# A helical minibinder against a phage tail assembly chaperone

The target is a phage tail assembly chaperone from Rhodobacterales, or possibly one domain of it. Its site is a largely helical surface, with a hydrophobic center flanked by lysines and a loop near the C-terminus.

Target sequence: MIKPHAYDTFTLSYGGNTVALRPSLRAATHLEQLHTGFPNLLKKVAEGDTATLREIITSAATDRTAAHNILSAMAGAKLKNVQKAAIKAAYAVIQAILTPNPDIAEKPTEATAPAKPVEWADLFNDLYRIATGWLGWPPETAWAATIPEITEAFEGHTAKLKAIHGG

Starting binder, 73 residues: SFTKKEMNEMIEFFFKVIELKLKILDVISDDSLSDKEKKEEIKKLVYGFLSNEKYSKFLKKYPKIKKMLEDKL

Predicted starting complex, target first:
């Protein structure tokens, strides 16, 4: 069975232009704030809001010039032709950001006592502290990493500590 | 103001709307289907979504989205 790799990127191609998209911690943090939470962000994507789609692509782009070129090509095209590519890219980026949260797709099976609210901003802050504080990464490395890259590195780190200390 | 359960349900609803839109766009771009077959498949997808009681609360809450989907029928 093949697991998704922590280093997966998405390629957006349009009008002869190509850009690689990475849902980095920086992108996740920015997008969470853009419309005051992921529900509102997703609402804008569902509505086909062009400004929001553009911002998701820009935030996840690994190459600023490539992002500019592809967004310029999309702006010159008919709206119908660009919507499939833009919405597909936005969906992939947001799904990758939200997929590592193990509790988001789960429903309580019984009447559960109120759980503490899960705030995405708190999760991203925790991941930053893990990356820079626990893993010792430079701040820019932590911001550029994807969430799975941080969590897999942390799992490897804790497994090493267990092996060293007999844990 | 949202509970964790309400936030998760709202996120799930919007994901399902986006997935539906992508399925519709896939049908539109499927050259193996006639225009009549495309229209019939899109109506089937949209009707299935709009009639799902799980989404009833959110379709009422977000009438712009409901209207956008109804225009596909």
């Amino acid at each position: 069975m093949i697991k998704p790799h922590a280093y997966d990127t998405f390629t957006l191609s349009y009008g002869g232009n190509t850009v690689a998209l990475r849902p980095s911690l920086r992108a996740a943090t920015h997008l969470e704030q853009l419309h005051t939470g992921f529900p509102n962000l997703l609402k804008k994507v569902a509505e086909g809001d062009t400004a929001t789609l553009r911002e998701i692509i820009t935030s996840a782009a690994t190459d600023r010039t490539a992002a500019h070129n592809i967004l310029s090509a999309m702006a010159g095209a008919k709206l119908k032709n660009v919507q499939k590519a833009a919405i597909k890219a936005a969906y992939a980026v947001i799904q990758a950001i939200l997929t590592p949260n193990p509790d988001i797709a789960e429903k309580p099976t019984e009447a559960t006592a109120p759980a503490k609210p899960v705030e995405w901003a708190d999760l991203f802050n925790d991941l930053y502290r893990i990356a820079t504080g626990w893993l010792g990464w430079p701040p820019e490395t932590a911001w550029a990493a994807t969430i799975p890259e941080i969590t897999e590195a942390f799992e490897g780190h804790t497994a090493k500590l267990k092996a060293i200390h007999g844990g | 103001s949202f509970t964790k359960k309400e936030m998760n349900e709202m996120i799930e609803f919007f994901f399902k709307v986006i997935e539906l839109k992508l399925k519709i766009l896939d049908v539109i771009s499927d050259d193996s289907l006639s225009d009549k077959e495309k229209k019939e498949e899109i109506k089937k997808l949209v009707y299935g979504f709009l009639s799902n009681e799980k989404y009833s609360k959110f379709l009422k809450k977000y009438p712009k989205i409901k209207k956008m989907l109804e225009d596909k029928l």

All structures and outcomes here are computed, so every statement about binding is a prediction rather than a measurement.

The binder's first helix supplies almost all the starting contacts, running from target Pro39 and Leu42 past Tyr91 to Lys84. Mutations are always in the binder, and lie in this helix unless placed elsewhere.

## The first helix, from target Pro39 to Lys84

Design 1 combines Phe14Ile, Phe15Ser, Leu25Met and, in helix 4, Ile65Met. Phe14 lies against target Pro39, Leu42 and Lys43, Phe15 against target Leu42, Tyr91, Ile94, Gln95 and Leu98, and Leu25 against target Gln83 and Lys84. Ile65 grazes target Ala46 and Glu47. The design scores below the start. Ile14 and Met25 keep their partners and Met65 reaches target Lys43, but Ser15 retains only target Tyr91, probably leaving a hydrophobic patch uncovered.

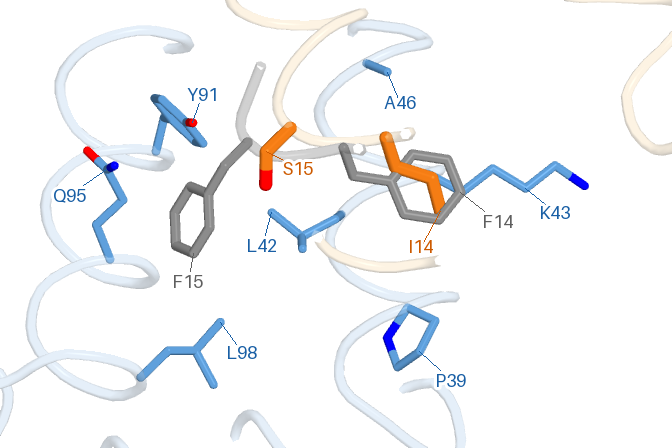
Phe15Ser and Phe14Ile near target Leu42 and Tyr91, with old side chains gray, new ones orange and target residues blue. Throughout, dashed lines are the polar contacts of just the one model drawn; some don't hold up in repeat predictions, and the text doesn't count them.

Design 2 makes Ile11Thr, Glu19Ala and Tyr55His. Ile11 touches target Pro39 and Leu42, Glu19 hydrogen-bonds to target Tyr91, and Tyr55, in helix 3, has no lasting contact. The modelled interaction gets weaker. Thr11 loses target Pro39, Ala19 cannot hydrogen-bond, and binder Ser29 loses its bond to target Lys84. These small losses may add up.

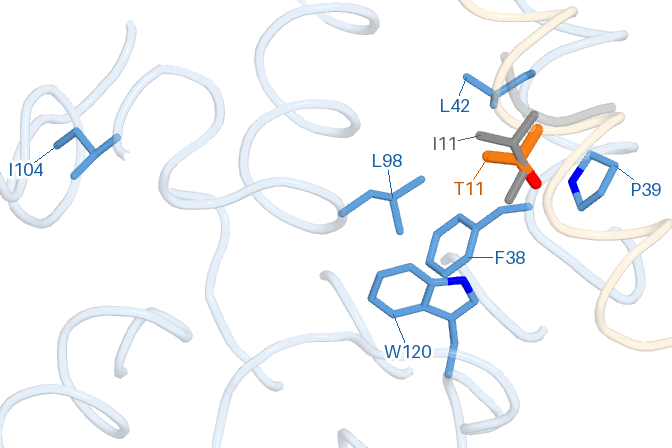
Ile11Thr beside target Phe38, Pro39 and Leu42.

Design 3 carries Met7Val, Ile11Leu and Phe14Tyr, all at residues touching target Pro39, plus Leu25Asp beside target Gln83 and Lys84. The calculation strongly disfavors it. No reliable binding arrangement emerges, so the cause is uncertain, though reshaping three neighboring side chains could spoil their joint fit.

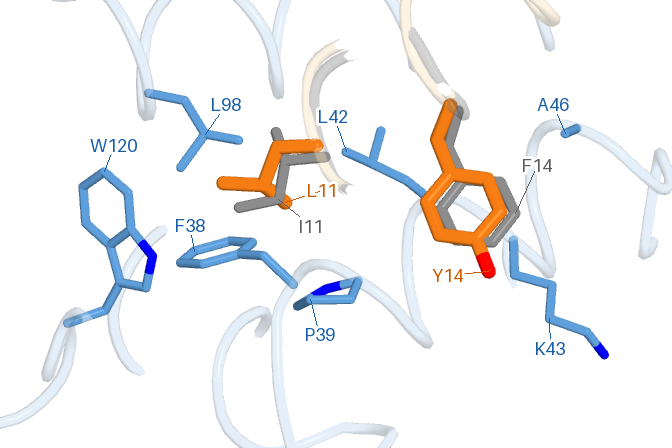
Ile11Leu and Phe14Tyr around target Pro39, Leu42 and Lys43.

Design 4 introduces Asn8Leu, Phe14Gln, Glu19Phe and Leu25Trp. Asn8 has no steady partner, while the others meet the target around Leu42, Tyr91 and Lys84, respectively. It scores far below the start, and the model cannot place it with confidence. Polar glutamine on a hydrophobic patch and two bulky new rings are all plausible causes.

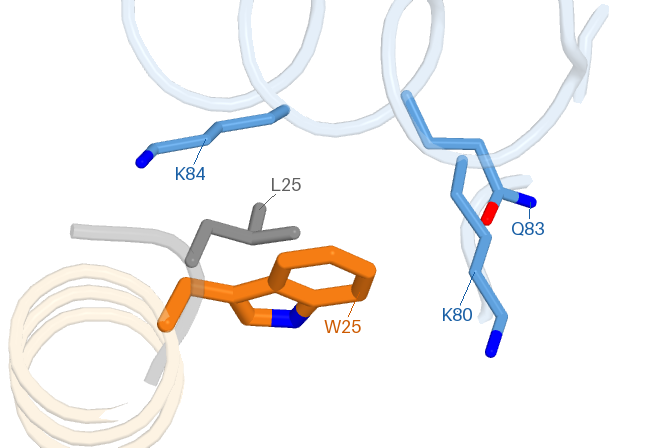
Leu25Trp near target Lys80, Gln83 and Lys84.

Design 5 joins Ile11Thr and Glu19Ala with Phe14Leu and Tyr62Phe. Ile11 and Phe14 share target Pro39 and Leu42, Glu19 bonds to target Tyr91, and Tyr62 reaches target Lys43 from a loop. Predicted binding is essentially unchanged. Leu14 and Phe62 preserve their contacts, while Thr11 and Ala19 shed the same ones as before. A new salt bridge from binder Lys4 to target Glu119 may compensate, as may the fit of Leu14.

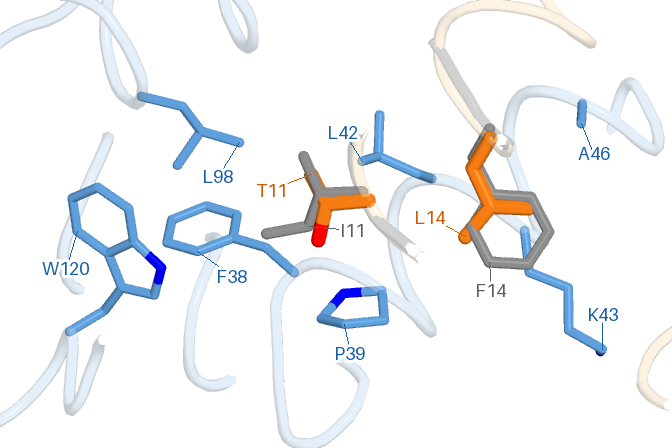
Ile11Thr and Phe14Leu beside target Pro39, Leu42 and Lys43.

Design 6 makes Phe15Val, Ile18Leu and Leu25Glu. Phe15 and Ile18 both touch target Tyr91, Ile18 also meets target Val45 and Ala46, and Leu25 rests on target Gln83 and Lys84. By the model, it is much less likely to bind, and its placement is uncertain. Shrinking one central side chain while changing another's branching may undermine the hydrophobic core of the interface.

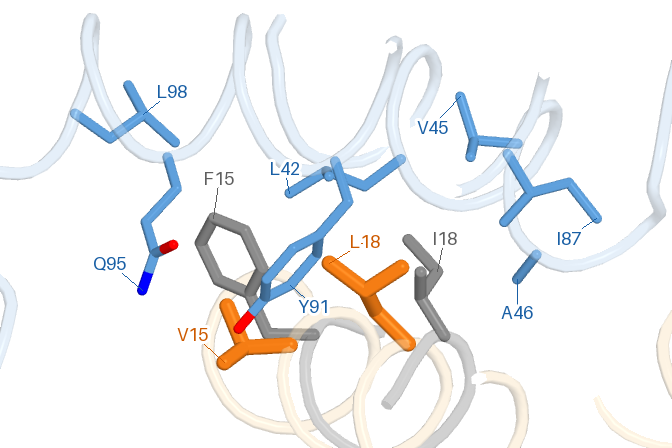
Ile18Leu and Phe15Val, overlaid on the earlier design's pose, near target Leu42, Val45 and Tyr91.

## The target's C-terminal loop and its surroundings

Design 7 combines Lys4Arg, Leu25Ala and Tyr62Phe. The original residues touch target Val118, target Gln83 and Lys84, and target Lys43, respectively. It scores about level with the start, which remains the current lead. Arg4 only brushes target Ala113, Ala25 still meets target Lys84, and Phe62 keeps its contact. A large side chain at position 25 appears dispensable.

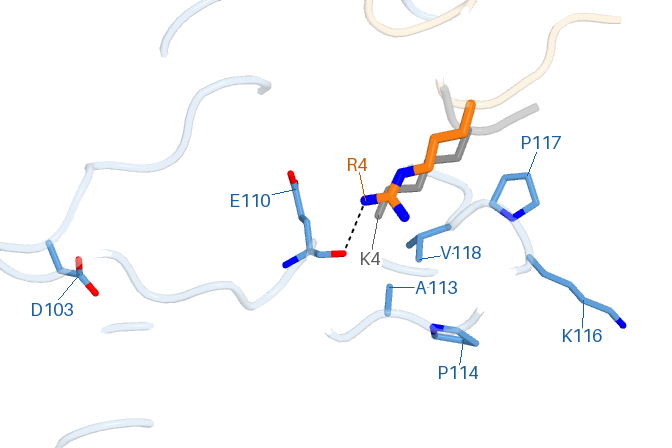
Lys4Arg near target Ala113, Pro117 and Val118.

Design 8 carries Lys4Ile, Glu12Phe, Phe15Leu and Lys16Asn. Lys4 touches target Val118 and Phe15 covers the patch around target Leu42 and Tyr91, while Glu12 and Lys16 have no steady partners. The calculation favors this design, and all four mutations pass into the current lead.

Ile4 now lies along target Pro117, Val118 and Glu119, Phe12 meets target Ala113, and Asn16 hydrogen-bonds to the backbone of target Ala111. Leu15 keeps target Leu42, Tyr91 and Gln95. A broader hold on the loop is a likely explanation, though no single mutation can take the credit.

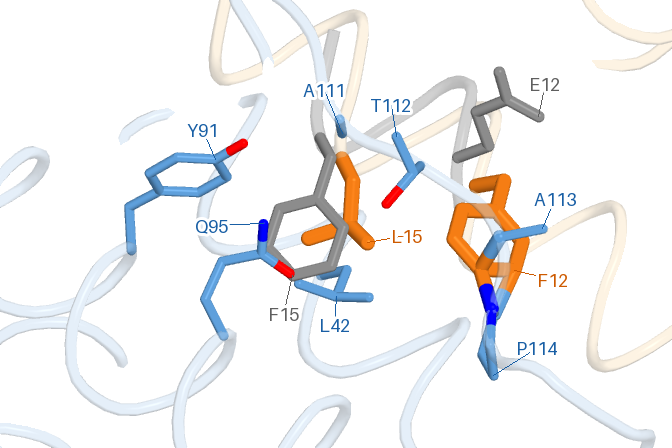
Phe15Leu and Glu12Phe with target Leu42, Tyr91 and Ala113.

Design 9 makes Leu15Phe at that central patch, with Lys54Leu and Tyr55Phe in helix 3. In the current lead, Lys54 forms a salt bridge and Tyr55 a hydrogen bond with target Glu110. The modelled interaction weakens. Phe15 trades target Gln95 for Leu98, both links to target Glu110 vanish, and binder Lys21 and Ser29 lose their hydrogen bonds. The polar losses probably outweigh any added packing.

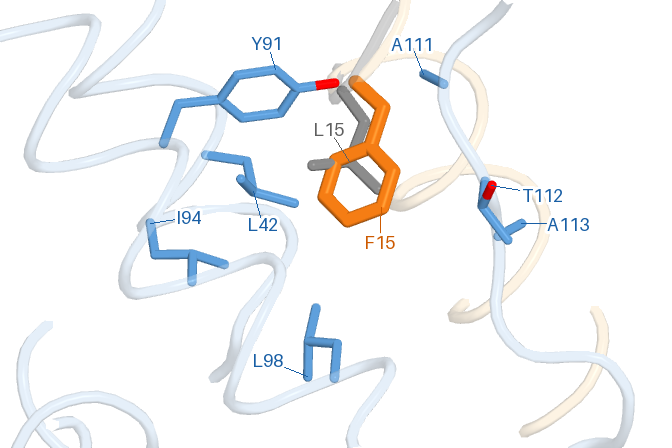
Leu15Phe among target Leu42, Tyr91 and Leu98.

## Around target Tyr91, Lys88 and Lys84

Design 10 introduces Phe12Ile, Leu22Met and Asp26Leu. Phe12 touches target Ala113, Leu22 sits against target Ile87, Lys88 and Tyr91, and Asp26 pairs with target Lys84. It scores far below the current lead and yields no trustworthy complex. Leucine cannot replace the aspartate's salt bridge, which may be part of the cause.

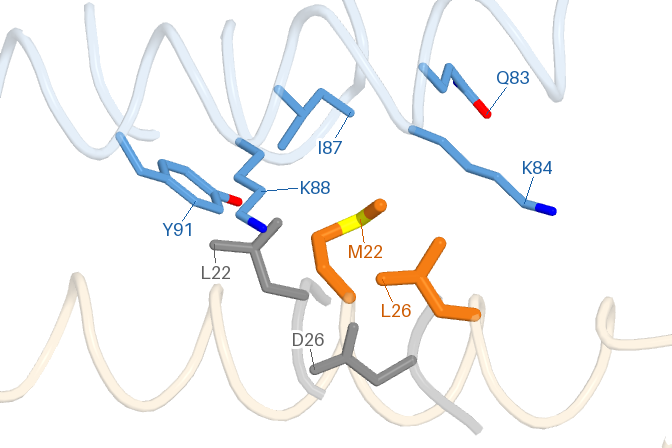
Leu22Met and Asp26Leu near target Lys84, Ile87 and Lys88.

Design 11 combines Ile4His, Phe14Leu, Leu22Lys and Met68Leu. Ile4 holds the target loop, Phe14 the patch at target Pro39, and Leu22 the one at target Ile87, while Met68 in helix 4 skims target Ala46 and Glu47. Binding becomes far less likely by the model, which finds no dependable orientation. Lys22 is one suspect, since it would put positive charge beside target Lys88.

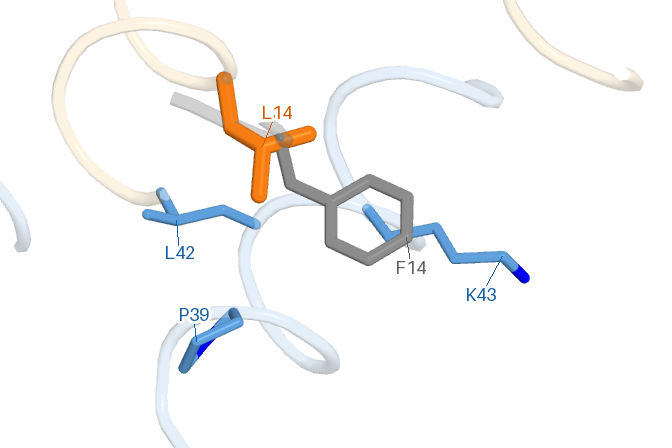
Phe14Leu beside target Pro39, Leu42 and Lys43.

Design 12 makes Asn8Lys, Asn16Lys and Glu19His. Asn8 grazes target Ala113 and Pro114, while Asn16 and Glu19 hydrogen-bond to target Ala111 and Tyr91, respectively. It is strongly disfavored by the calculation. Lys8 and His19 make only glancing contact, and Lys16 has no steady partner. Losing both hydrogen bonds while adding positive charge near a lysine-rich site may explain the drop.

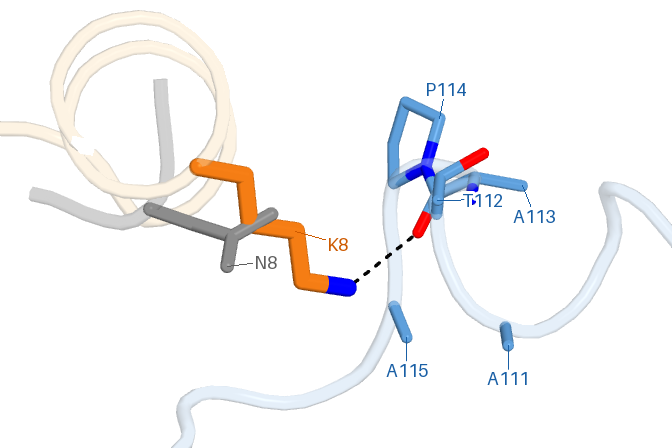
Asn8Lys alongside target Ala111, Ala113 and Pro114.

Design 13 carries Glu19Leu, Lys21Leu, Leu22Phe and Ile28Leu. Glu19 bonds to target Tyr91 and Lys21 to the backbone of target Ala46; Leu22 spans target Ile87, Lys88 and Tyr91, and Ile28 touches target Lys80. The modelled interaction gets much weaker. Leu19 meets target Tyr91, Glu110 and Ala111, and Leu21 meets target Ala46, but both hydrogen bonds are gone. Phe22 keeps only target Lys88, and Leu28 disengages. Extra hydrophobic surface seems a poor substitute for these specific contacts.

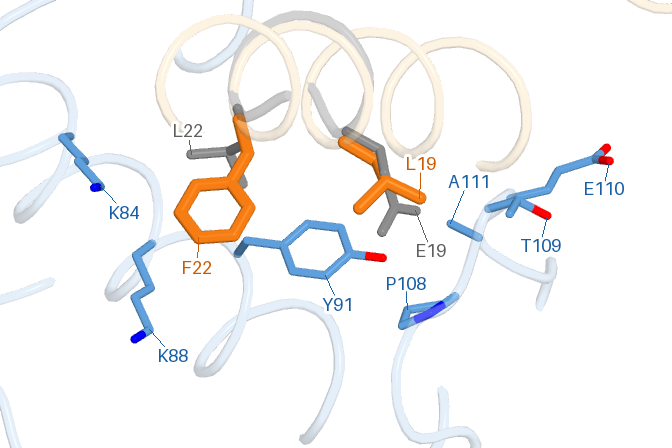
Glu19Leu and Leu22Phe near target Lys88, Tyr91 and Glu110.

## The target helix from Pro39 to Glu47

Design 14 introduces Phe14Trp, Leu22Phe, Lys54Glu and Tyr62Phe. Phe14 covers target Pro39, Leu42 and Lys43, Leu22 lies by target Ile87, Lys54 pairs with target Glu110, and Tyr62 touches target Lys43. The result scores far below the current lead. Trp14 shifts from target Pro39 toward Ala46, Phe22 keeps its partners, and Glu54 and Phe62 lose contact. Charge reversal opposite target Glu110 and the bulk of tryptophan could both contribute.

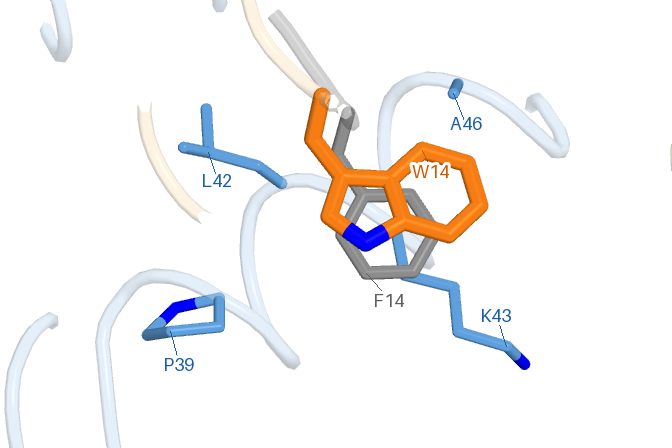
Phe14Trp with target Pro39, Leu42, Lys43 and Ala46.

Design 15 combines Ile11Val, Phe14Leu, Leu15Phe and Asp26Ser. The first three positions surround target Leu42, with Ile11 also touching target Phe38 and Pro39, and Asp26 bridges to target Lys84. The calculation heavily disfavors it. Leu14 holds its contacts and Phe15 adds target Ile94 and Leu98, but Val11 retains only target Leu42 and Ser26 hardly reaches target Lys84. The shorter valine and the missing salt bridge are the likeliest costs.

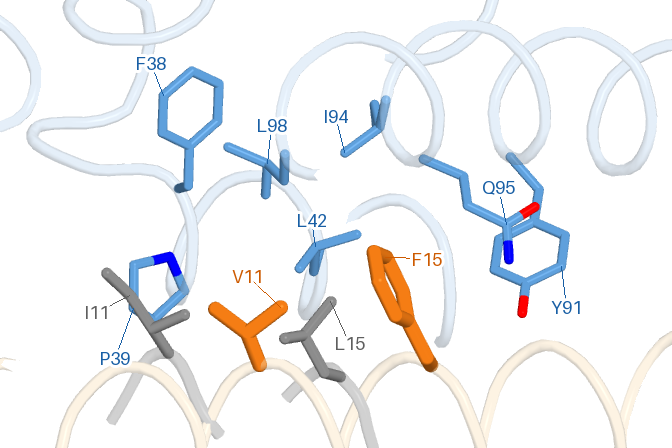
Leu15Phe and Ile11Val among target Phe38, Leu42, Tyr91 and Leu98.

Design 16 makes Met7Ile, Phe14Leu and Ile28Gln. Met7 touches target Pro39, Phe14 covers target Pro39, Leu42 and Lys43, and Ile28 rests on target Lys80. By the model it is more likely to bind, and it becomes the current lead with all three mutations. Ile7 and Leu14 keep the same partners, while Gln28 only brushes target Lys80. These contacts do not explain the gain.

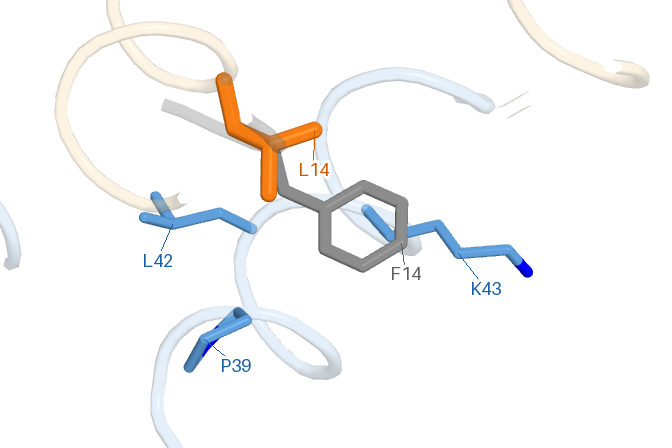
Phe14Leu against target Pro39, Leu42 and Lys43.

Design 17 carries Ile18Tyr, Lys21Leu, Leu25Val and Asp26Ser. Ile18 nestles among target Leu42, Val45, Ala46 and Tyr91, Lys21 bonds to the backbone of target Ala46, and Leu25 and Asp26 engage target Lys84. It scores far below the current lead, with no convincing bound arrangement. Tyrosine may be too large for this central position, and the side chains that made a hydrogen bond and a salt bridge are removed too.

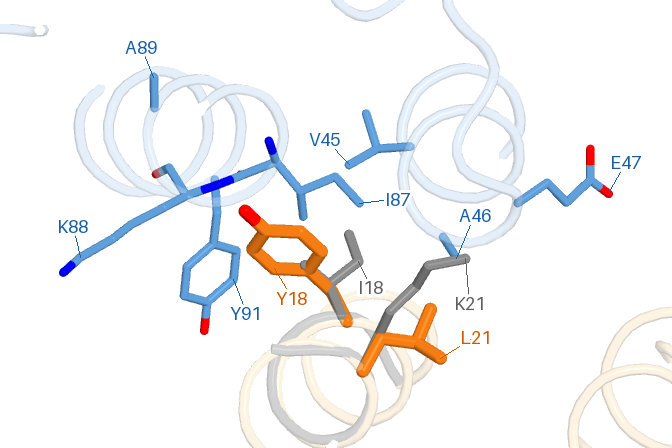
Ile18Tyr and Lys21Leu, overlaid on the earlier design's pose, near target Val45, Ala46 and Tyr91.

## The whole interface

Design 16 is the best overall by the calculation. It differs from the start by Lys4Ile, Met7Ile, Glu12Phe, Phe14Leu, Phe15Leu, Lys16Asn and Ile28Gln, and its interface is predicted with confidence.

Final sequence: SFTIKEINEMIFFLLNVIELKLKILDVQSDDSLSDKEKKEEIKKLVYGFLSNEKYSKFLKKYPKIKKMLEDKL

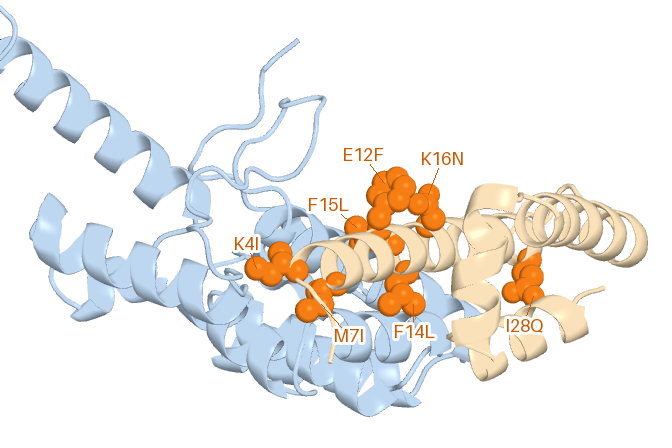
The final complex, with the target pale blue, the binder pale orange and side chains that differ from the start as orange spheres.

The predictions favor a helix with a stripe of medium-sized hydrophobic side chains. Binder Ile7, Met10, Ile11 and Leu14 surround target Pro39, Leu15 and Ile18 span target Leu42 and Tyr91, and Leu22 covers target Ile87 and Lys88. Binder Ile4 extends the stripe to target Pro117 and Val118. The loop contacts of binder Phe12, Asn16, Lys54 and Tyr55 do not persist in the final model, so their role is less certain.

Along the edges, the favored designs keep polar partners: binder Glu19 for target Tyr91, Lys21 for the backbone of target Ala46, and Asp26 and Ser29 for target Lys84. The final model also pairs binder Lys64 with target Glu47.

Because the mutations come in groups, the cautions apply to combinations. The calculation disfavors designs that shrink binder position 15 to serine or valine, replace Ile18 or Leu22, remove the charge of Asp26, put tyrosine, tryptophan or glutamine at position 14, or place an acid at position 25.